The target is an HTH marR-type domain-containing protein from Anaerolineales, and the sequence shown may be just one domain of it.

Target sequence: MSDDLSVEAYLYHHFHTIYVLLDDGDKRTFKQLDLTFTQYNFLRTLDAANADSLTVSEAAKILLCTRGNITRLVKRLEKSNLVRLGNDAHDQRLVRITLTAKGQGKFEQARQLHNASIQRRMAAFTPEQRQQLIDLTATAVRLLQADLATKTS

Starting minibinder sequence: SLEESEEVLAQYSEEELIEAFNNASPKNKAIAQEVLDEMVDFSEEMGEELTDEDFFELDYGEIAEEYGMDKNEILIVLLGAYFQYRDYKKAKQ

In silico complex, binder last:
Amino acid sequence: MSDDLSVEAYLYHHFHTIYVLLDDGDKRTFKQLDLTFTQYNFLRTLDAANADSLTVSEAAKILLCTRGNITRLVKRLEKSNLVRLGNDAHDQRLVRITLTAKGQGKFEQARQLHNASIQRRMAAFTPEQRQQLIDLTATAVRLLQADLATKTS
Amino acid sequence: SLEESEEVLAQYSEEELIEAFNNASPKNKAIAQEVLDEMVDFSEEMGEELTDEDFFELDYGEIAEEYGMDKNEILIVLLGAYFQYRDYKKAKQ
């Protein structure tokens, strides 16, 4: 084991640990409602659409999901009566995914719990600490996005 | 994920994975069958055939967490279930 951790490695380790801790908290929050984070995010996407529905292709693009993962996700939500499948009004060959009333209620409950969790967890920092973190993490986001763009563009 | 599925396929033949599924515990067989059935039912509703990629790219970590089981174990038995299904579909053509 190296005792010579670089400043860069130390910084990376902290970001990774923060991600794991935030993710664990989110899992605990959504588990209270028998939801995964992915399920929550799908319900949120349907609610935000304000339209009657999304096609499977539209949902996959918005969620940046593979077809296999969106397929399983939709079927699980349908079995829980949180969404339903129907035909598009203009093209009966297209299947559209609609949020049910139960799904709307479940999303609202999950959104409220998630917002409360975020508020509680972020309030542990002082206002000065939050501002410093906002500034530094904004810089980190820009730099990491730029790094990924050089590999894909 | 694709990487996880490819790692397993580097170690095991499809026939070995099918055998692993068929010899899995009743609990693990039931879970793998449930996941397979969900995807098959939805593909029929959509009128689209399931592909290898649909299974290889699944989030096995999320599935494992949902059922409270080991990720590597569910990956092996689910791939076996899928290959058995795929072979059955080919034989019926």

All structures and binding effects described here are computer predictions, not laboratory measurements.

Q: The first parent, meaning the best design so far, is the starting minibinder. What does E34M do in its third helix?

A: Predicted binding is weaker. E34 only grazes the target's K79, and the model cannot place the methionine variant reliably. Losing a negative charge near that lysine may matter, but so light a contact explains little. The mutation is dropped.

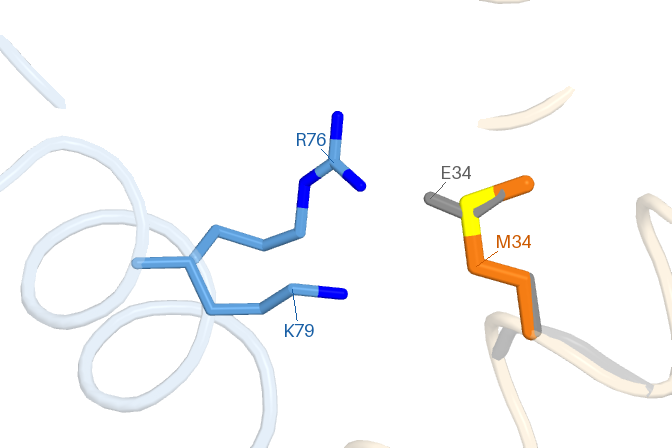
E34M, laid onto the parent's pose, is shown near target R76 and K79, with the old side chain gray, the new one orange and target residues blue. Each close-up shows one of several predicted models, with close polar atoms joined by dashes; the discussion ignores those that don't recur across predictions.

Q: How does E57Q, in the binder's fourth helix, compare with the parent?

A: Predicted binding is about the same. E57 rests against target T66 and makes a backbone hydrogen bond to target N69, neither of which obviously needs a charge. The variant's pose is uncertain, however, so those contacts may or may not survive. The parent stays.

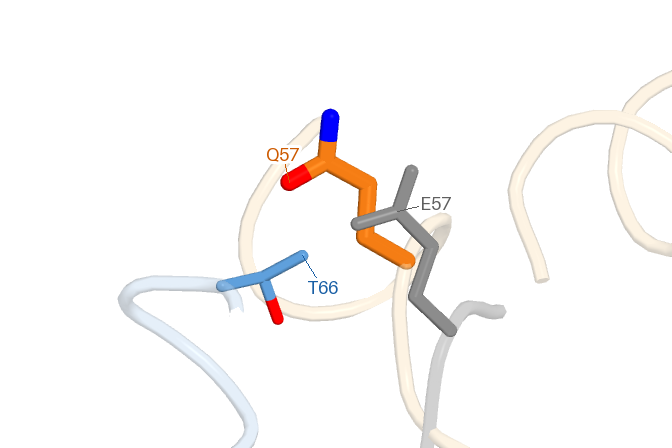
E57Q is shown with target T66.

Q: What follows from L58V, in the loop after the fourth helix?

A: The variant is a poorer predicted binder. L58 lies against target G68 and N69, and a glycine leaves room for a partner to come close to the backbone. Shorter valine may not reach that surface, though there is no dependable pose to confirm it. Leucine is kept.

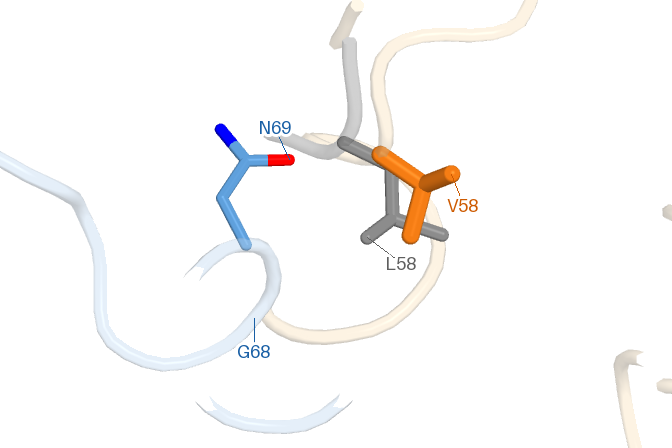
L58V is shown with target G68 and N69.

Q: What happens with E62F in the binder's fifth helix?

A: This design is less likely to bind, by the model. E62 sits lightly beside target T36 and T38. A bulky ring that cannot hydrogen bond may suit these polar threonines badly, but the variant's placement is too uncertain to tell. The parent is unchanged.

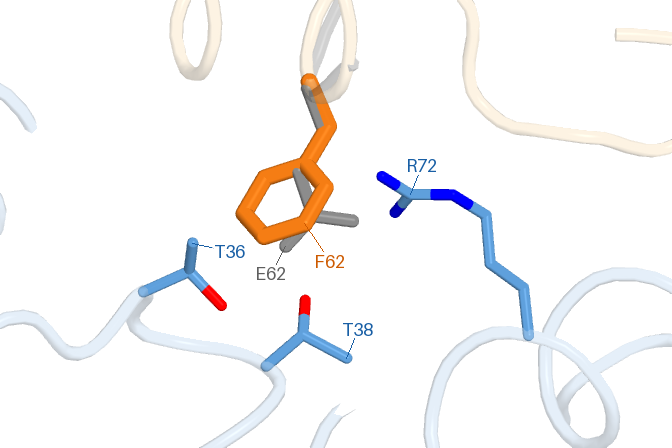
E62F, laid onto the parent's pose, is shown with target T36, T38 and R72.

Q: Back in the third helix, what is the effect of V35A?

A: It brings a predicted gain. Valine and alanine both merely brush target R72, while elsewhere the binder's E62 settles against target T38. Alanine favors helices and takes less room, which may help the binder seat itself, but the contacts at position 35 do not explain the result. V35A is carried forward.

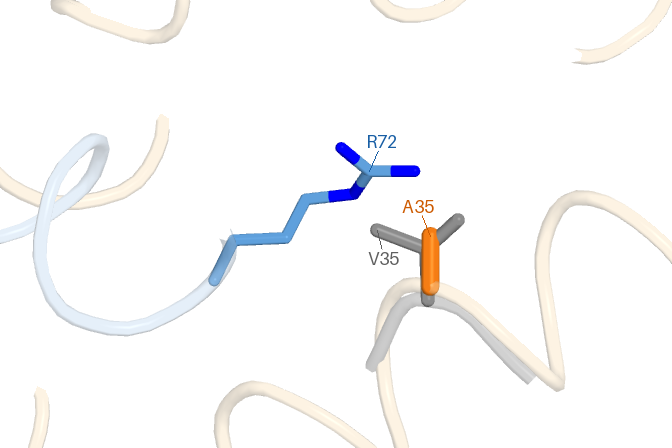
V35A is shown with target R72.

Q: How does the new parent respond to F42I, further along that helix?

A: Predicted binding is weaker. F42 spreads across target V56, T71, V74, K75 and L85, a largely nonpolar patch. Isoleucine keeps T71 and K75 but loses the valines and the leucine. The binder also loses the backbone hydrogen bond from E49 to target R67 and the contact of E62 with target T36. Being hydrophobic is apparently not enough here without the ring's reach. F42 stays.

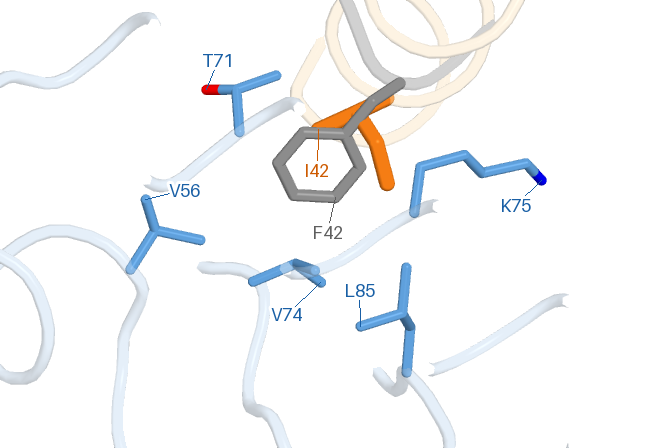
F42I is shown with target V56, T71, V74, K75 and L85.

Q: And M39I, one turn earlier?

A: The result is a predicted loss. M39 fits against target G68, T71 and R72, whereas the isoleucine variant has no trustworthy pose. A flexible, unbranched chain may follow this surface better than one that branches beside the backbone. Methionine is retained.

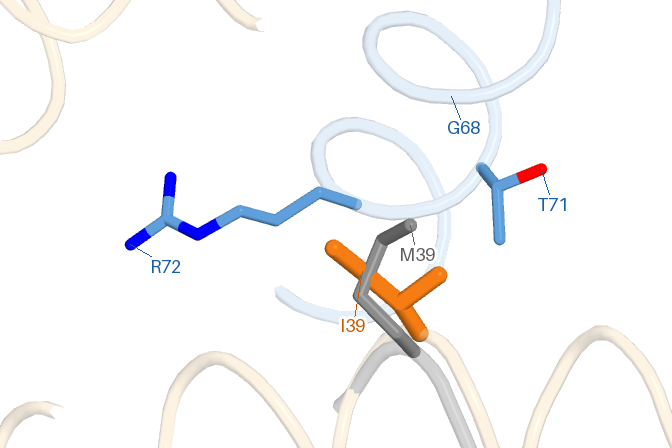
M39I is shown with target G68, T71 and R72.

Q: What does E66Q do in the fifth helix?

A: It makes a far poorer predicted binder. E66 forms salt bridges with target R72 and R76 and also touches target T36. The model cannot settle on a placement for the variant. Glutamine has nearly the same shape but no charge, so the pairing with the arginines is probably what matters. The mutation is discarded.

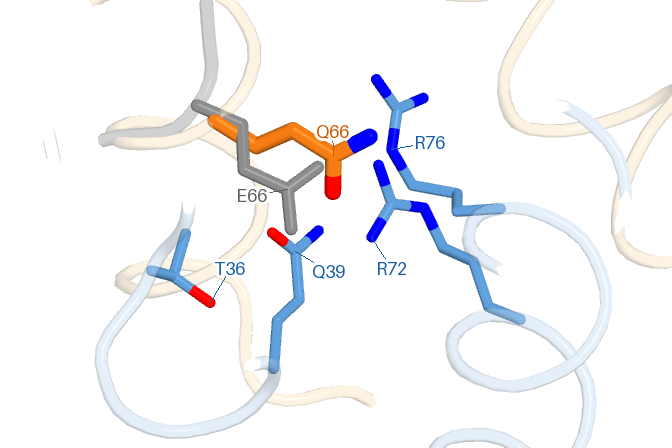
E66Q, laid onto the parent's pose, is shown with target T36, Q39, R72 and R76.

Q: What comes of combining E48W, in the loop after the third helix, with E57D in the fourth?

A: The double mutant is a better predicted binder. E48 forms a salt bridge with target R67, and W48 lies against that arginine instead, a pairing that suits a broad aromatic ring. D57 keeps the contact with target T66 and the backbone hydrogen bond to target N69. Binder D54 loses touch with target G68, and binder E66 fits less closely against target R76. This round cannot separate the two mutations, and both enter the parent.

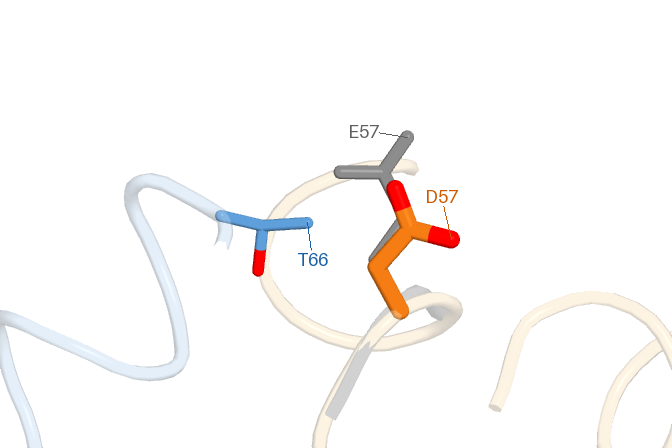
E57D is shown with target T66.

Q: How does D54N, in the fourth helix, fare?

A: Predicted binding is weaker. D54 makes a salt bridge with target R67, while neutral asparagine only skims R67 and G68. The binder's W48 picks up target V56, yet the design still falls behind. With E48 gone, D54 may be especially useful as that arginine's charged partner. Aspartate stays.

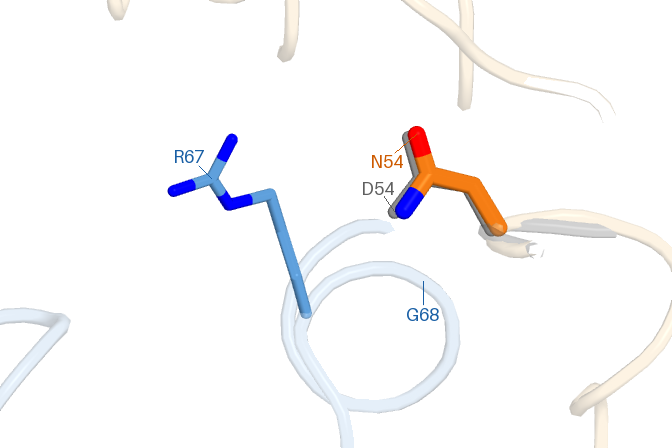
D54N is shown with target R67 and G68.

Q: Returning to loop position 58, what does L58H do?

A: The variant is less likely to bind, by the model. Histidine hydrogen bonds to target N69 and reaches target R72, but gives up leucine's contact with target G68. Binder W48 gains target T71, and binder E65 bonds to the backbone of target F37. Against that, binder M39 loses target T71, and binder D57 and E62 lose their hydrogen bonds to target N69 and T38. Taken with L58V, this suggests that leucine's particular shape suits the spot, and it is kept.

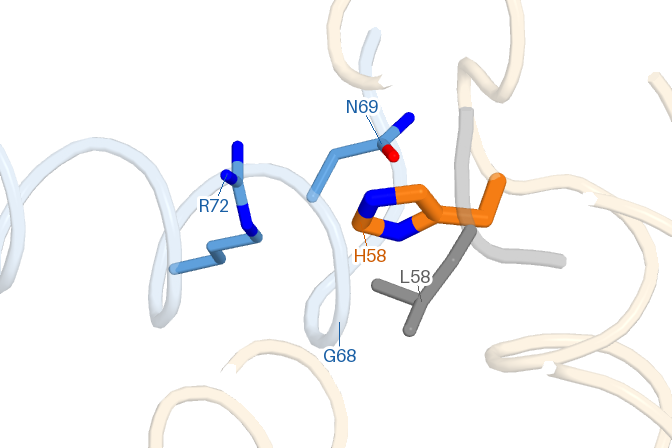
L58H is shown with target G68, N69 and R72.

Q: What about D57P in the fourth helix?

A: It gives a predicted loss. Proline preserves both the contact with target T66 and the backbone hydrogen bond to target N69, and binder E66 gains a contact with target T36. The contacts therefore do not account for the loss, though proline may strain the helix. D57 remains.

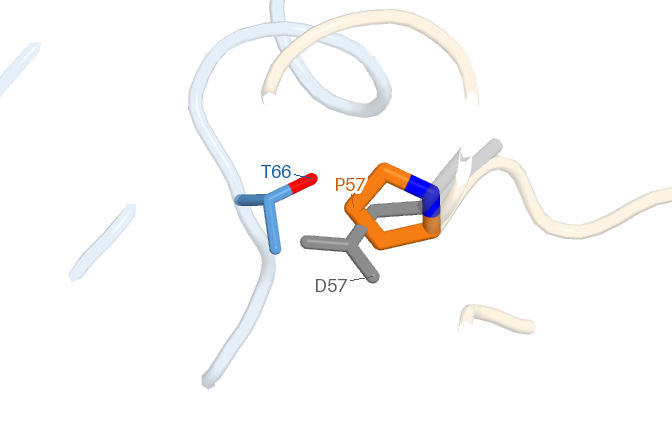
D57P is shown with target T66.

Q: What is the effect of E38L in the third helix?

A: Predicted binding is stronger. In this parent, E38 forms salt bridges with target R72 and R76 and leans on target K75. Leucine nestles against all three, plausibly using the nonpolar stems of their long side chains.

Nearby, binder E62 trades its hydrogen bond to target T38 for a salt bridge with R72, and binder Y67 loses a hydrogen bond to R76. Binder D54 regains target G68, and binder E65 bonds to the backbone of target F37. With E66 still present to pair with the arginines, position 38 may be more useful as a nonpolar contact. E38L joins the parent.

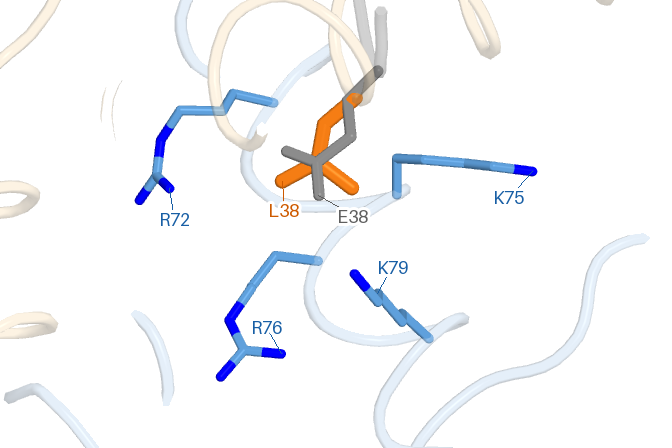
E38L is shown with target R72, K75, R76 and K79.

Q: How does M46F, at the end of the third helix, turn out?

A: The design is a better predicted binder. M46 touches target V56 and V95. Phenylalanine keeps V95 and extends over the target's strand at L85, G86 and N87, where the glycine probably leaves room for a flat ring. Binder F42 now reaches V95 too, and binder W48 covers target V56 and T71.

The binder loses the contacts of M39 with target T71 and D57 with target T66, along with the salt bridge from E62 to target R72. The broader aromatic coverage seems to outweigh these, and M46F is carried forward.

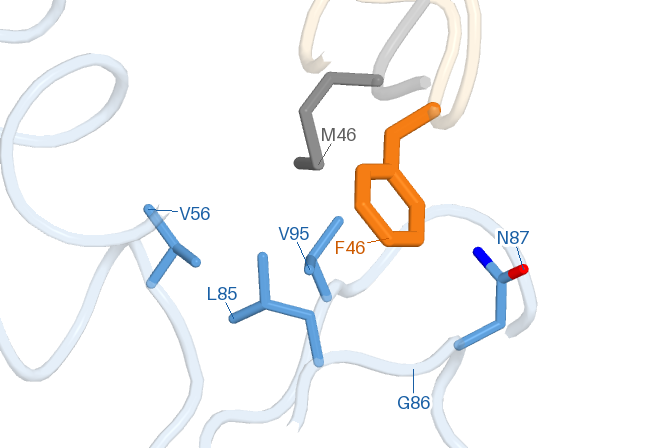
M46F is shown with target V56, L85, G86, N87 and V95.

Q: What does Y82F do in the binder's sixth helix?

A: Predicted binding is essentially unchanged. Neither ring makes lasting contact with the target, so the hydroxyl appears to matter little. Binder E62 again swaps its hydrogen bond to target T38 for a salt bridge with target R72. The parent keeps Y82.

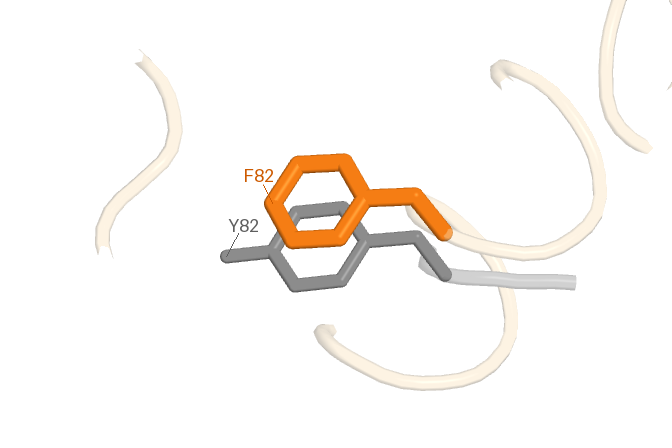
Y82F is shown with no target residue close enough to draw.

Q: What happens when D57E restores the original residue in the fourth helix?

A: Predicted binding stays about level. Both residues make the backbone hydrogen bond to target N69, and glutamate also reaches target T66. This suggests that E48W supplied the gain when the two mutations came together, although the parent has changed since then. D57 is retained.

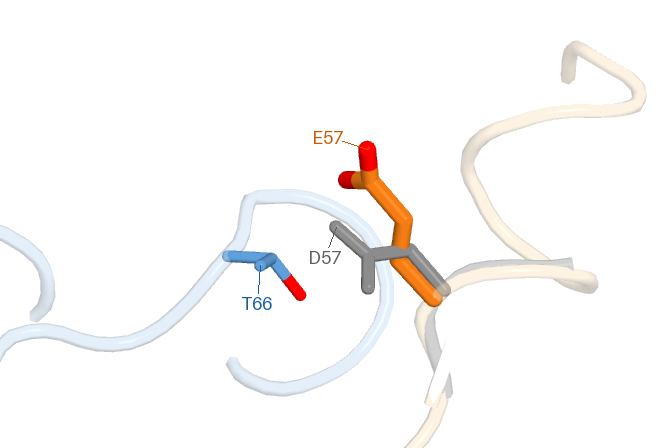
D57E is shown with target T66.

The best design overall carries V35A, E38L, M46F, E48W and E57D. It is a far better predicted binder than the starting design, and its modelled interface is confident.

Final sequence: SLEESEEVLAQYSEEELIEAFNNASPKNKAIAQEALDLMVDFSEEFGWELTDEDFFDLDYGEIAEEYGMDKNEILIVLLGAYFQYRDYKKAKQ

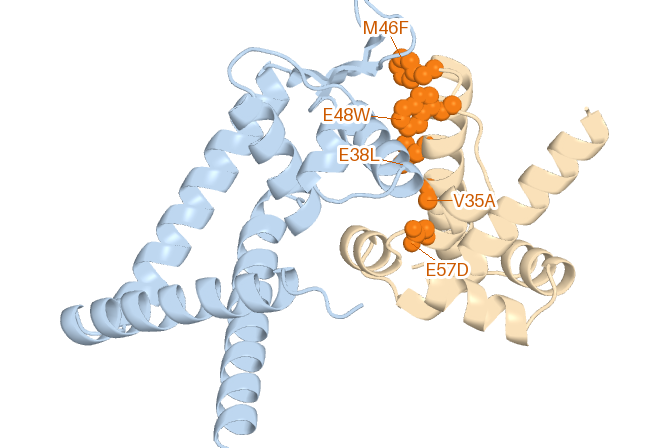
The final complex is shown with the target pale blue, the binder pale orange and the side chains that differ from the start as orange spheres.

For this target, the predictions favor aromatic side chains over the largely nonpolar surface around V56, T71, V74, L85 and V95. Binder F42 fills its center, F46 extends onto the strand, and W48 spans target V56, R67 and T71. Beside them, binder M39 and L58 cover target G68, L38 lies along target R72, K75 and R76, and a small alanine is preferred at binder position 35.

The predictions also favor selected negative charges, above all binder E66 against target R72 and R76, and also D54 against target R67. Binder E34 near target K79 and E62 beside target T36 and T38 are worth keeping as well. Binder position 57 bonds to target N69 through the backbone and accepts either acid. By the model, the changes to avoid are neutralizing E66 or D54, placing methionine at 34 or phenylalanine at 62, using beta-branched residues at 39, 42 or 58, and introducing histidine at 58 or proline at 57.